# Shaping an antibody interface against a Paracoccus DUF3572 protein

The surface this antibody covers is mostly helical, with exposed hydrophobic side chains, several charged residues and a short stretch of loop. It belongs to a DUF3572 domain-containing protein from Paracoccus, and the binder is an Fv made of heavy and light variable domains.

Target sequence: MTNPTETARDIADRLMLHVLGDPELLSSLMGRSGITPDQLRALVNGPDIHGFILDFVAESDDRVMQCADATGISAAEIGHAARLLNRRD

Starting design: VH: QVQLVQSGAEVKKPGSSVKVSCKASGYDISLYLTNWVRQAPGQGLEYLGIIYPVIYWINYNEKFKGRVTITADKSTSTAYMELSSLRSEDTAVYYCARLNNMKTSSPDYSDVWGQGTMVTVSS VL: DVVMTQSPLSLPVTLGQPASISCRSSQSVQLGQSPNFLYWFQQRPGQSPRRLIYQASNRASGVPDRFSGSGSGTDFTLKISRVEAEDVGVYYCMQGIRLPFTFGQGTKLEIK

Here is the predicted structure of the unmutated complex.
């Protein structure tokens, strides 16, 4: 039994594995974020990875659609997870 | 043509270590996830762990943490799995695989398996 | 870890007859409203495994249409509508939702 926040983290984990397995997406992630491979490794092992991945994916309509097609997770669920985990209020 | 070619069969004594190699041809192993799975004789498949070489991100099955080490060499496009403190129950065929479990839309992302490496642990 | 339980473990089948293999997971393998992260593999005698079904119901490239998968949440089924000689082997379900990925015990399909 999972709550919406736990589901959003699981979605982020699946998206992370997709991004790590796609050279073009990984290149875009590191290029847009300006992070090094060592910094990405630290991020992946830390608590901030879920919000980071969701922001990266949700940043572009094309990226959301590519990830949705590749993972089977709908664009709507990806967008909702991004809003849920990256709320400031 | 994409393939994974593993090192040959090994016979080991209890307490020793084995290192199995898995060389990718037709693609750059550093850009993809590589999984390690084993199969004891007459038994099912058991997951050992996964590596993403670009950032050296590794996830081990907790059952084997402390005994298994997964590495990769980008220059030779080769992944390695080393299992230490071998016991007789570690006798198995060891596989490397690119599974692409998350890809749903492209037939070009078919799974790729090594041919398997038999490791026999006996005194 | 997510525990995957298959039944039956041994499945003798007459050529041309249907076969059905059950797989149950200890936790849901479905995220929200997305497809199920449940996979089926075939291992023919002396060969490496190969993927038959991804996300519970989708055939992998090159897999004959006599193979079909169904189910959701925790209960899944692989069906072969008409068993052929080349279908002999062991069939595994695997969950791909959480690391470590885990397999069922396997179902050995034999021709009677």
């Amino acid at each position: 039994m999972t709550n919406p926040t736990e589901t959003a983290r699981d979605i982020a984990d699946r998206l992370m594995l997709h991004v790590l397995g796609d050279p073009e997406l990984l290149s875009s992630l590191m290029g847009r974020s300006g992070i090094t491979p060592d910094q990405l490794r630290a991020l992946v092992n830390g608590p901030d990875i879920h919000g980071f991945i969701l922001d990266f994916v949700a940043e572009s309509d094309d990226r959301v659609m590519q990830c949705a097609d590749a993972t089977g997770i709908s664009a709507a669920e990806i967008g909702h997870a991004a809003r849920l985990l990256n709320r400031r209020d | 043509q994409v393939q994974l070619v593993q090192s040959g069969a090994e016979v080991k004594k209890p307490g020793s270590s084995v290192k199995v190699s898995c060389k990718a041809s037709g693609y750059d192993i550093s850009l993809y996830l590589t999984n390690w799975v084993r199969q004891a004789p007459g038994q099912g498949l058991e997951y050992l762990g996964i590596i993403y070489p670009v950032i050296y991100w590794i996830n081990y099955n907790e059952k084997f943490k402390g005994r298994v080490t997964i590495t990769a060499d980008k220059s030779t496009s080769t992944a390695y799995m080393e299992l230490s403190s071998l016991r007789s129950e570690d006798t198995a065929v060891y596989y490397c695989a690119r599974l692409n479990n998350m890809k749903t839309s492209s037939p070009d992302y078919s799974d790729v398996w090594g041919q398997g490496t038999m490791v026999t642990v006996s005194s | 870890d997510v525990v995957m339980t298959q039944s039956p473990l041994s499945l003798p089948v007459t050529l041309g007859q249907p076969a059905s293999i059950s797989c149950r997971s200890s936790q849901s393998v479905q995220l929200g409203q997305s497809p199920n992260f449940l996979y089926w593999f075939q291992q023919r005698p002396g060969q490496s495994p190969r993927r038959l079904i991804y996300q519970a119901s989708n055939r992998a490239s090159g897999v004959p249409d006599r193979f079909s998968g169904s189910g959701s949440g925790t209960d899944f089924t692989l069906k072969i509508s008409r068993v052929e000689a080349e279908d002999v082997g062991v069939y595994y379900c695997m969950q791909g939702i959480r690391l470590p990925f885990t397999f069922g015990q396997g179902t050995k399909l034999e021709i009677k």

All structures and effects on binding here are predictions from computer-built interfaces, not measurements. Numbering runs sequentially along each chain, and binder residues are marked heavy or light.

At the start, CDR-H2 lies over target Leu20, Leu26 and the helix from Pro37 to Val44, while CDR-H3 reaches target His18 and Ala70. The light chain covers target Asp10, Arg14 and the loop at Gly72 and Ile73. Each round alters the working design, the best variant so far, and is compared with it.

## 1. Light Gly32Asn + Phe37Asn

Light Gly32 only grazes target Thr7 and Glu77, while light Phe37 rests against target Arg14 and Ile73. What happens when both become asparagine?

The modelled interface deteriorates sharply, and the start remains the working design. The variant cannot be placed reliably on the target, so there are no new contacts to interpret. Losing the ring or losing glycine's flexibility could be responsible.

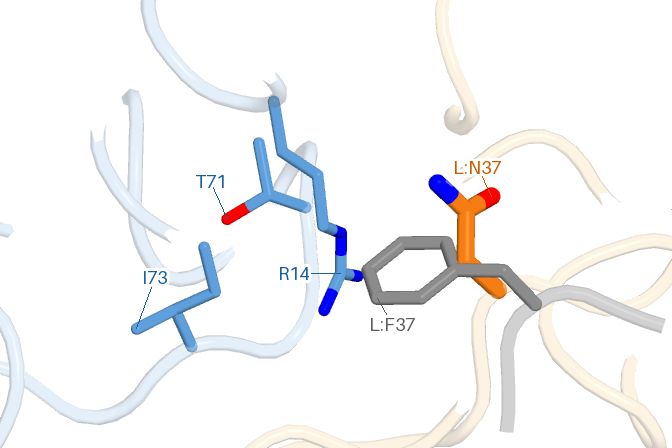
Light Phe37Asn beside target Arg14, Thr71 and Ile73, with the old side chain gray, the new one orange and target residues blue. In every panel, a dashed line is a polar contact in that particular model; the text goes by what most predictions agree on, which may be fewer bonds.

## 2. Light Gly96Tyr

In CDR-L3, light Gly96 hydrogen-bonds to target Arg14 through its backbone. Does giving it a tyrosine side chain matter?

The modelled interface is essentially unchanged, and glycine stays. Tyrosine makes the same backbone bond and adds no other contact, which suggests that the main chain does the work here.

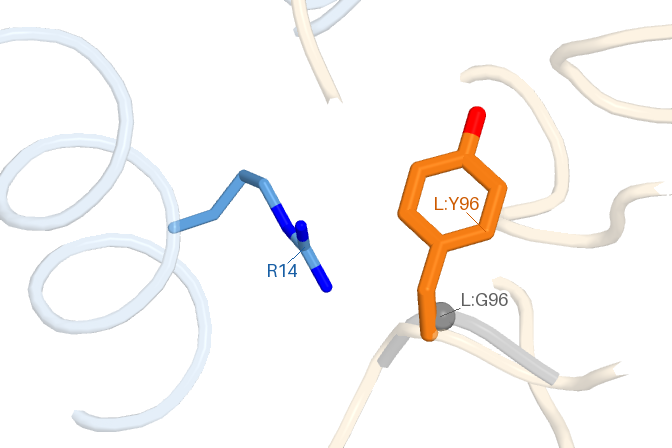
Light Gly96Tyr beside target Arg14.

## 3. Light Pro35Ala

Light Pro35, in CDR-L1, sits against target Gly72. How does the smaller, less constrained alanine compare?

The modelled interface improves, and the replacement enters the working design. Alanine touches both Gly72 and Ile73 of the target. Elsewhere, heavy Ser105 gains hydrogen bonds to target Asp22, and light Gln55 bonds to the backbone of target Ala70. Removing the proline ring may let the binder settle more comfortably against the target's loop.

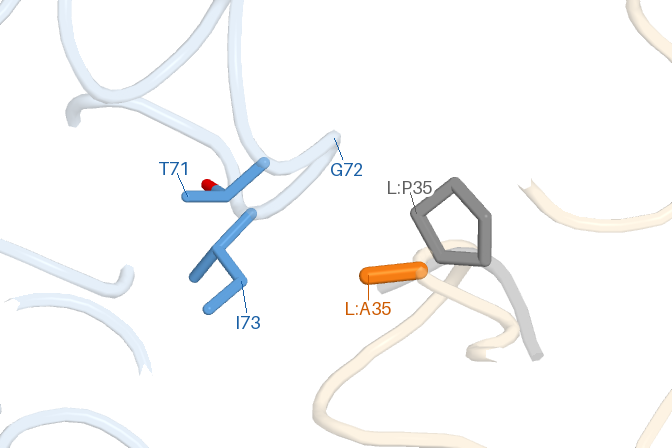
Light Pro35Ala with target Thr71, Gly72 and Ile73.

## 4. Heavy Val54Leu

Heavy Val54, in CDR-H2, leans on target Leu26. What does the extra carbon of leucine do?

It is expected to help, so leucine is carried forward. The side chain now meets target Pro37 instead. Both partners are nonpolar, and the longer reach probably suits this hydrophobic patch.

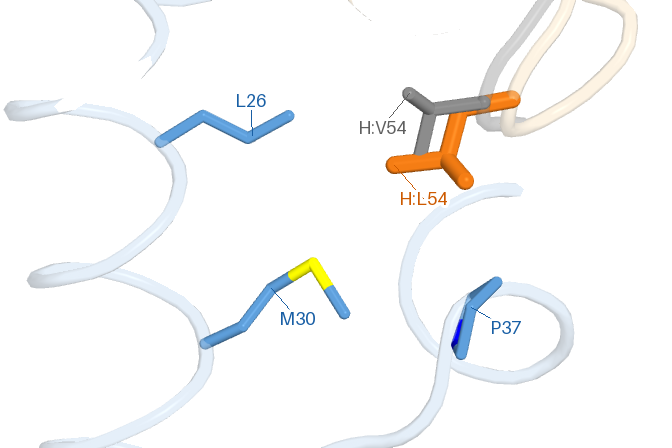
Heavy Val54Leu among target Leu26, Met30 and Pro37.

## 5. Heavy Lys103Glu + light Phe101Ile

Heavy Lys103 forms a salt bridge with target Asp69 and lies against target Ala70, their backbones hydrogen-bonded. Light Phe101 brushes target Arg14 and Leu17. What follows from reversing the charge and exchanging the ring for isoleucine?

Together these are expected to hurt badly, and neither is kept. The glutamate contacts target Arg14 and Thr71, forming a salt bridge with the arginine, while the isoleucine finds no lasting partner. Heavy Leu33 and Trp57 lose target Leu20, and heavy Met102 loses target His18. The reversed charge may pull CDR-H3 out of place, though the loss of the ring could matter as much.

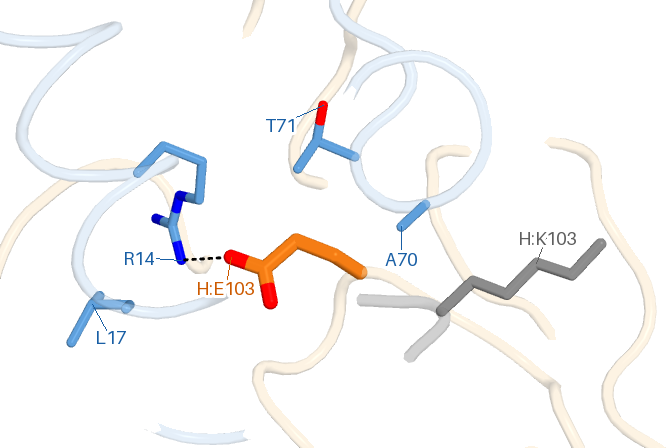
Heavy Lys103Glu near target Arg14, Leu17, Ala70 and Thr71, with the old binder laid onto the new pose.

## 6. Light Ser34Gly

Light Ser34 hydrogen-bonds to the backbone of target Gly72. What if glycine takes its place?

The modelled interface holds about level, and serine stays. Glycine only skims target Gly72, and light Leu31 loses contact with target Arg14. The serine's bond seems to be worth little, perhaps because water can satisfy the same backbone group.

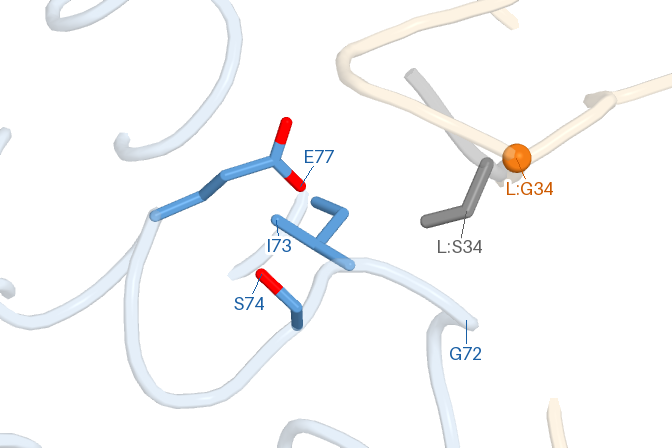
Light Ser34Gly with target Gly72, Ile73, Ser74 and Glu77.

## 7. Light Phe37Gln + Phe101Lys

Light Phe37 covers target Arg14 and Ile73, and light Phe101 sits just within reach of target Arg14 and Leu17. How do glutamine and lysine fare in place of these rings?

The modelled interface deteriorates severely, so both phenylalanines remain. Glutamine hydrogen-bonds to target Arg14 and the backbone of Thr71, but lysine makes no stable contact. Heavy Leu33 gains target Gly21, while heavy Ser105 loses its bonds to target Asp22. A positive charge near the target's arginine may be unfavorable, but the pair does not isolate that effect.

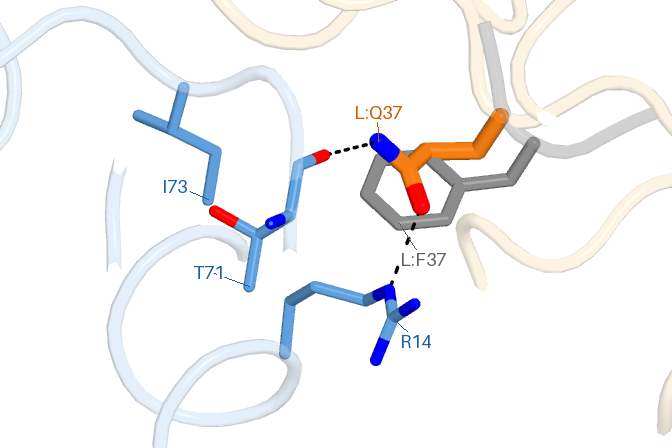
Light Phe37Gln beside target Arg14, Thr71 and Ile73.

## 8. Heavy Met102Tyr + Tyr109Arg

In CDR-H3, heavy Met102 nestles among target Arg14, Leu17, His18 and Thr71, whereas heavy Tyr109 has no consistent partner on the target. What comes of tyrosine at the first position and arginine at the second?

The pair is expected to help, and both join the working design. The new tyrosine hydrogen-bonds to the backbone of target Arg14 and contacts Leu17, His18, Ala70 and Thr71. The arginine forms a salt bridge with target Asp22. Heavy Ser105 gives up its bonds to that aspartate, and heavy Ile55 loses its backbone bond to target Arg41. The charge pairing and the tyrosine's fit plausibly outweigh those losses, though neither can be credited alone.

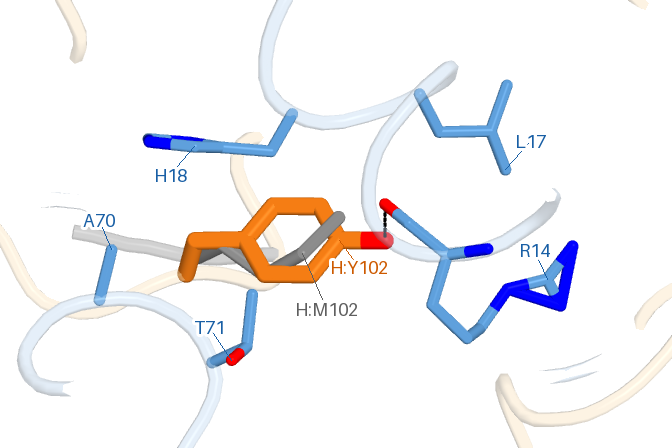
Heavy Met102Tyr among target Arg14, Leu17, His18, Ala70 and Thr71.

## 9. Light Gln33Val

The backbone of light Gln33 hydrogen-bonds to target Glu77. Does a short, nonpolar valine change things?

No real difference is predicted, and glutamine stays. Valine keeps the bond, presumably because it offers the same main-chain group.

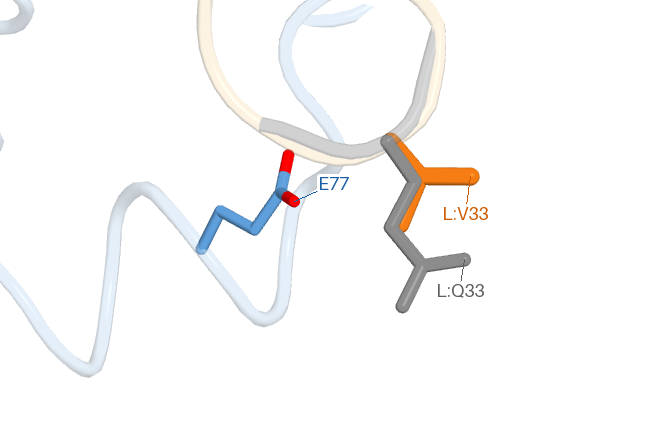
Light Gln33Val beside target Glu77.

## 10. Heavy Tyr52Leu

Heavy Tyr52 presses against target Leu20 and Leu26. What happens when its ring gives way to leucine?

The modelled interface improves, and leucine is adopted. It touches the same target leucines while its neighbors rearrange: heavy Leu31 gains target Pro23, heavy Leu33 gains target Gly21, and heavy Leu54 moves from target Pro37 to Leu26. Heavy Ile55 and Trp57 let go of target Val44 and Met16, respectively. A smaller hydrophobic side chain may allow CDR-H1 to sit closer.

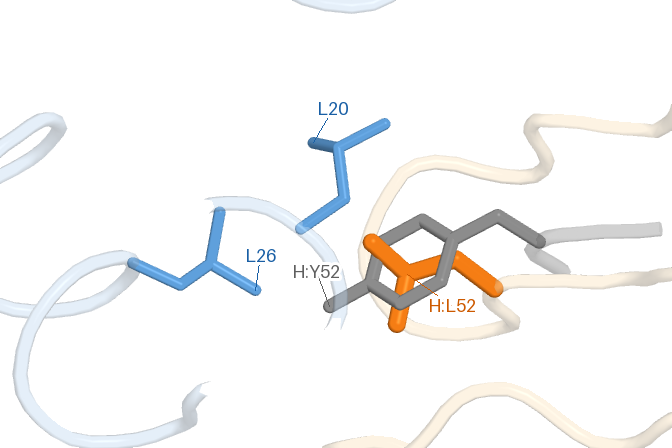
Heavy Tyr52Leu with target Leu20 and Leu26.

## 11. Heavy Leu31Phe

Heavy Leu31, in CDR-H1, rests on target Pro23. Does phenylalanine treat that proline any differently?

The modelled interface stays much as it is, and leucine is retained. Phenylalanine meets the same proline and nothing more, so either hydrophobic side chain appears sufficient.

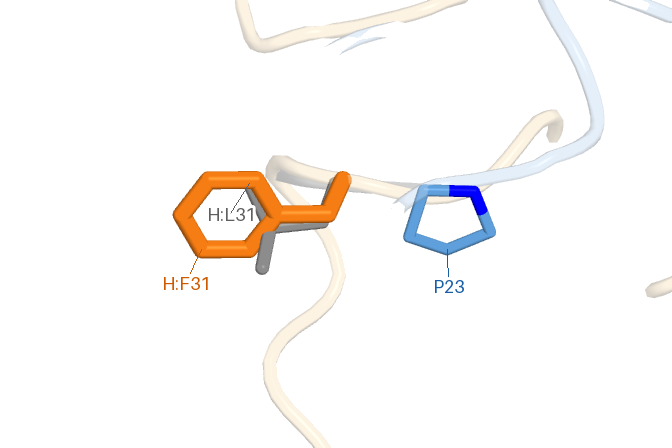
Heavy Leu31Phe beside target Pro23.

## 12. Heavy Tyr102Glu + light Phe37Arg

Heavy Tyr102 now contacts target His18 and Ala70, and light Phe37 contacts target Arg14, Thr71 and Ile73. What if both aromatics become charged residues?

The net predicted effect is about neutral, and the working design stands. Glutamate lies against target His18, Ala70 and Thr71, while arginine hydrogen-bonds to the Thr71 backbone. Gains elsewhere, including a salt bridge from heavy Lys103 to target Asp69, may offset losses such as the bond from light Gly96 to target Arg14. In this combination, at least, neither ring is indispensable.

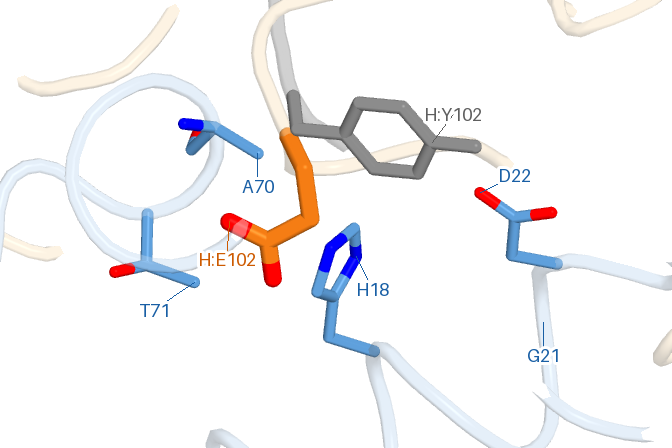
Heavy Tyr102Glu among target His18, Gly21, Asp22, Ala70 and Thr71.

## 13. Heavy Lys103Arg

In the working design, heavy Lys103 makes only glancing contact with target Asp69 and Ala70. How does arginine, with the same charge, compare?

It is expected neither to help nor to hurt, so lysine stays. Arginine hydrogen-bonds to the backbone of target Asp69 and rests on Ala70. These added contacts bring no clear gain, possibly because fixing a flexible side chain has its own cost.

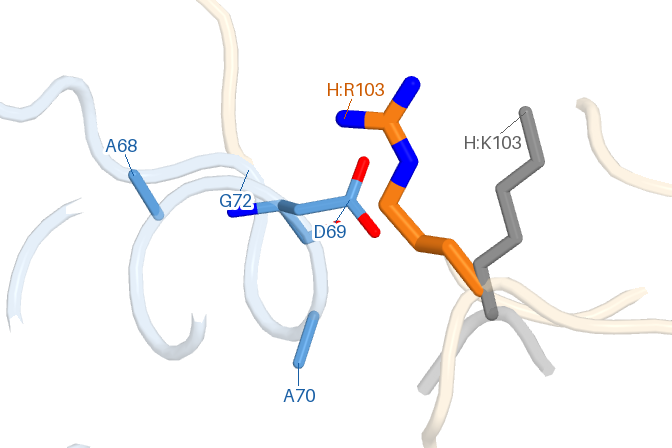
Heavy Lys103Arg with target Ala68, Asp69, Ala70 and Gly72.

## 14. Heavy Leu33Gly

Heavy Leu33 lies over target Leu20 and Gly21. What does removing its side chain do?

The modelled interface deteriorates greatly, and leucine remains. Glycine has no persistent target contact. Heavy Leu52 loses target Leu26 and heavy Trp57 loses target Leu20, although heavy Ile55 picks up the latter. The leucine probably both covers the target helix and supports the hydrophobic residues beside it.

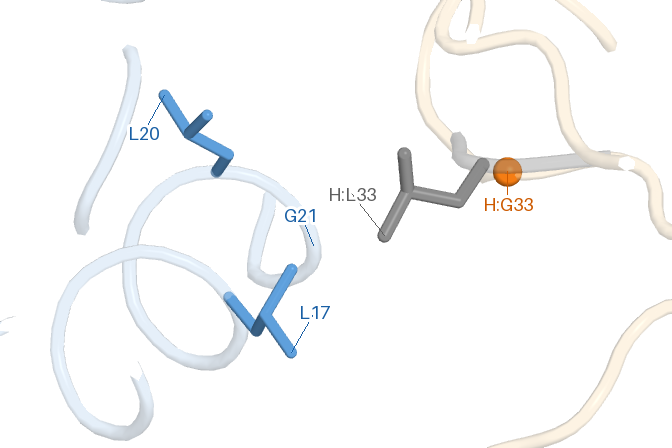
Heavy Leu33Gly near target Leu17, Leu20 and Gly21.

## 15. Light Gln33Ser

Light Gln33 still holds target Glu77 through its backbone. Does a small side chain with a hydroxyl make a difference?

The prediction hardly moves, and glutamine is kept. Serine preserves the backbone bond and adds a side-chain bond to target Glu77, while heavy Leu31 loses target Pro23. With glutamine, valine and serine all comparable, side-chain identity seems to matter little here.

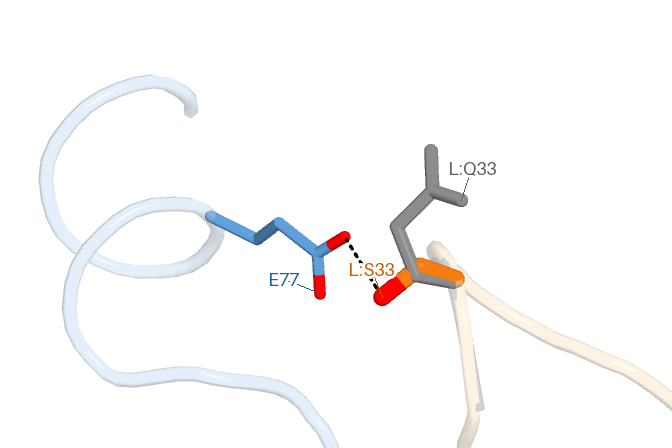
Light Gln33Ser beside target Glu77.

## 16. Heavy Ile55Arg

Heavy Ile55 fits against target Pro37 and Leu40, and its backbone hydrogen-bonds to target Arg41. How does arginine fare in this spot?

The replacement is expected to hurt a great deal and is set aside. The new arginine makes only faint contact with target Arg41. Heavy Leu54 loses target Leu26, and heavy Trp57 loses its bond to target Asn45 while regaining Met16. A long, positive side chain is likely a poor match for a nonpolar patch bordered by another arginine.

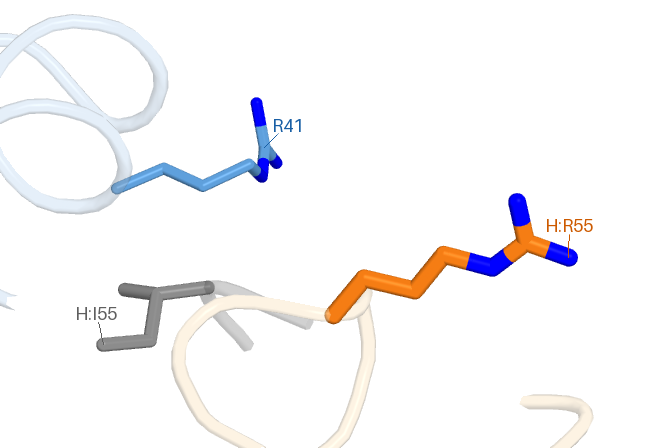
Heavy Ile55Arg near target Arg41, with the old binder laid onto the new pose.

## 17. Heavy Trp57Val

Heavy Trp57 spans target Leu20 and Val44 and hydrogen-bonds to target Asn45. What happens with valine, also hydrophobic but much smaller?

The modelled interface deteriorates, so tryptophan stays. Valine reaches only target Val44. Heavy Ile55 also loses its backbone bond to target Arg41, and light Leu99 loses target Leu17. The indole appears to supply a breadth and a hydrogen-bond donor that valine lacks.

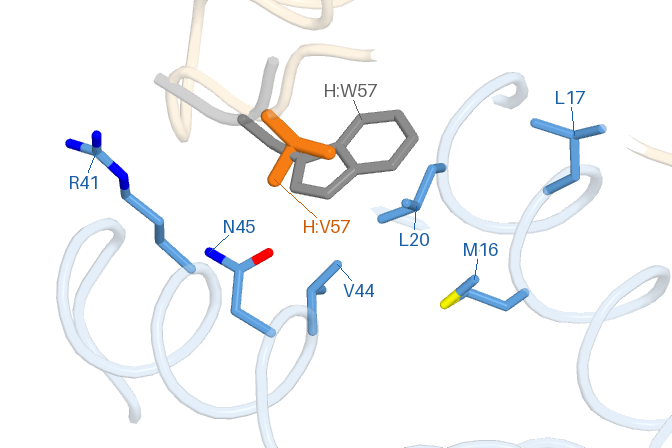
Heavy Trp57Val among target Met16, Leu17, Leu20, Arg41, Val44 and Asn45.

## What this target wants from a binder

The best variant in the series carries light Pro35Ala and heavy Tyr52Leu + Val54Leu + Met102Tyr + Tyr109Arg. Its interface is modelled with confidence and is predicted to be far better than that of the start.

Final design: VH: QVQLVQSGAEVKKPGSSVKVSCKASGYDISLYLTNWVRQAPGQGLEYLGIILPLIYWINYNEKFKGRVTITADKSTSTAYMELSSLRSEDTAVYYCARLNNYKTSSPDRSDVWGQGTMVTVSS VL: DVVMTQSPLSLPVTLGQPASISCRSSQSVQLGQSANFLYWFQQRPGQSPRRLIYQASNRASGVPDRFSGSGSGTDFTLKISRVEAEDVGVYYCMQGIRLPFTFGQGTKLEIK

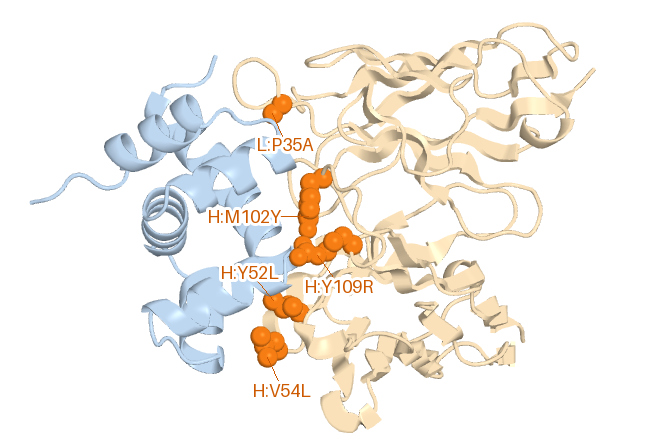
The whole final complex, with the target pale blue, the binder pale orange and side chains that differ from the start shown as orange spheres.

The predictions favor a hydrophobic heavy-chain surface over target Leu20, Leu26, Pro37, Leu40 and Val44. Heavy Leu33, Ile55 and Trp57 have the clearest claim to carrying the interface, with aliphatic bulk at the first two and a broad, hydrogen-bonding ring at the third. Fit appears to count more than size, since leucine is preferred to the larger tyrosine at heavy 52 and to the smaller valine at heavy 54.

Around that core, they favor alanine over proline at light 35, facing target Gly72 and Ile73, and heavy Tyr102 together with Arg109, although the arginine's salt bridge does not persist in the final model. Light 33 and 96 bond through their backbones and tolerate the side chains tried, while light Arg98 pairs with target Asp10 but is untested. Extra hydrogen bonds alone bring little predicted benefit.

The models argue against stripping heavy 33 of its side chain, shrinking heavy 57 or placing a positive charge at heavy 55. They also disfavor light Gly32Asn + Phe37Asn and both pairs that replace light Phe101, one of which reverses the charge at heavy 103, though no single replacement in those pairs can be assigned the blame.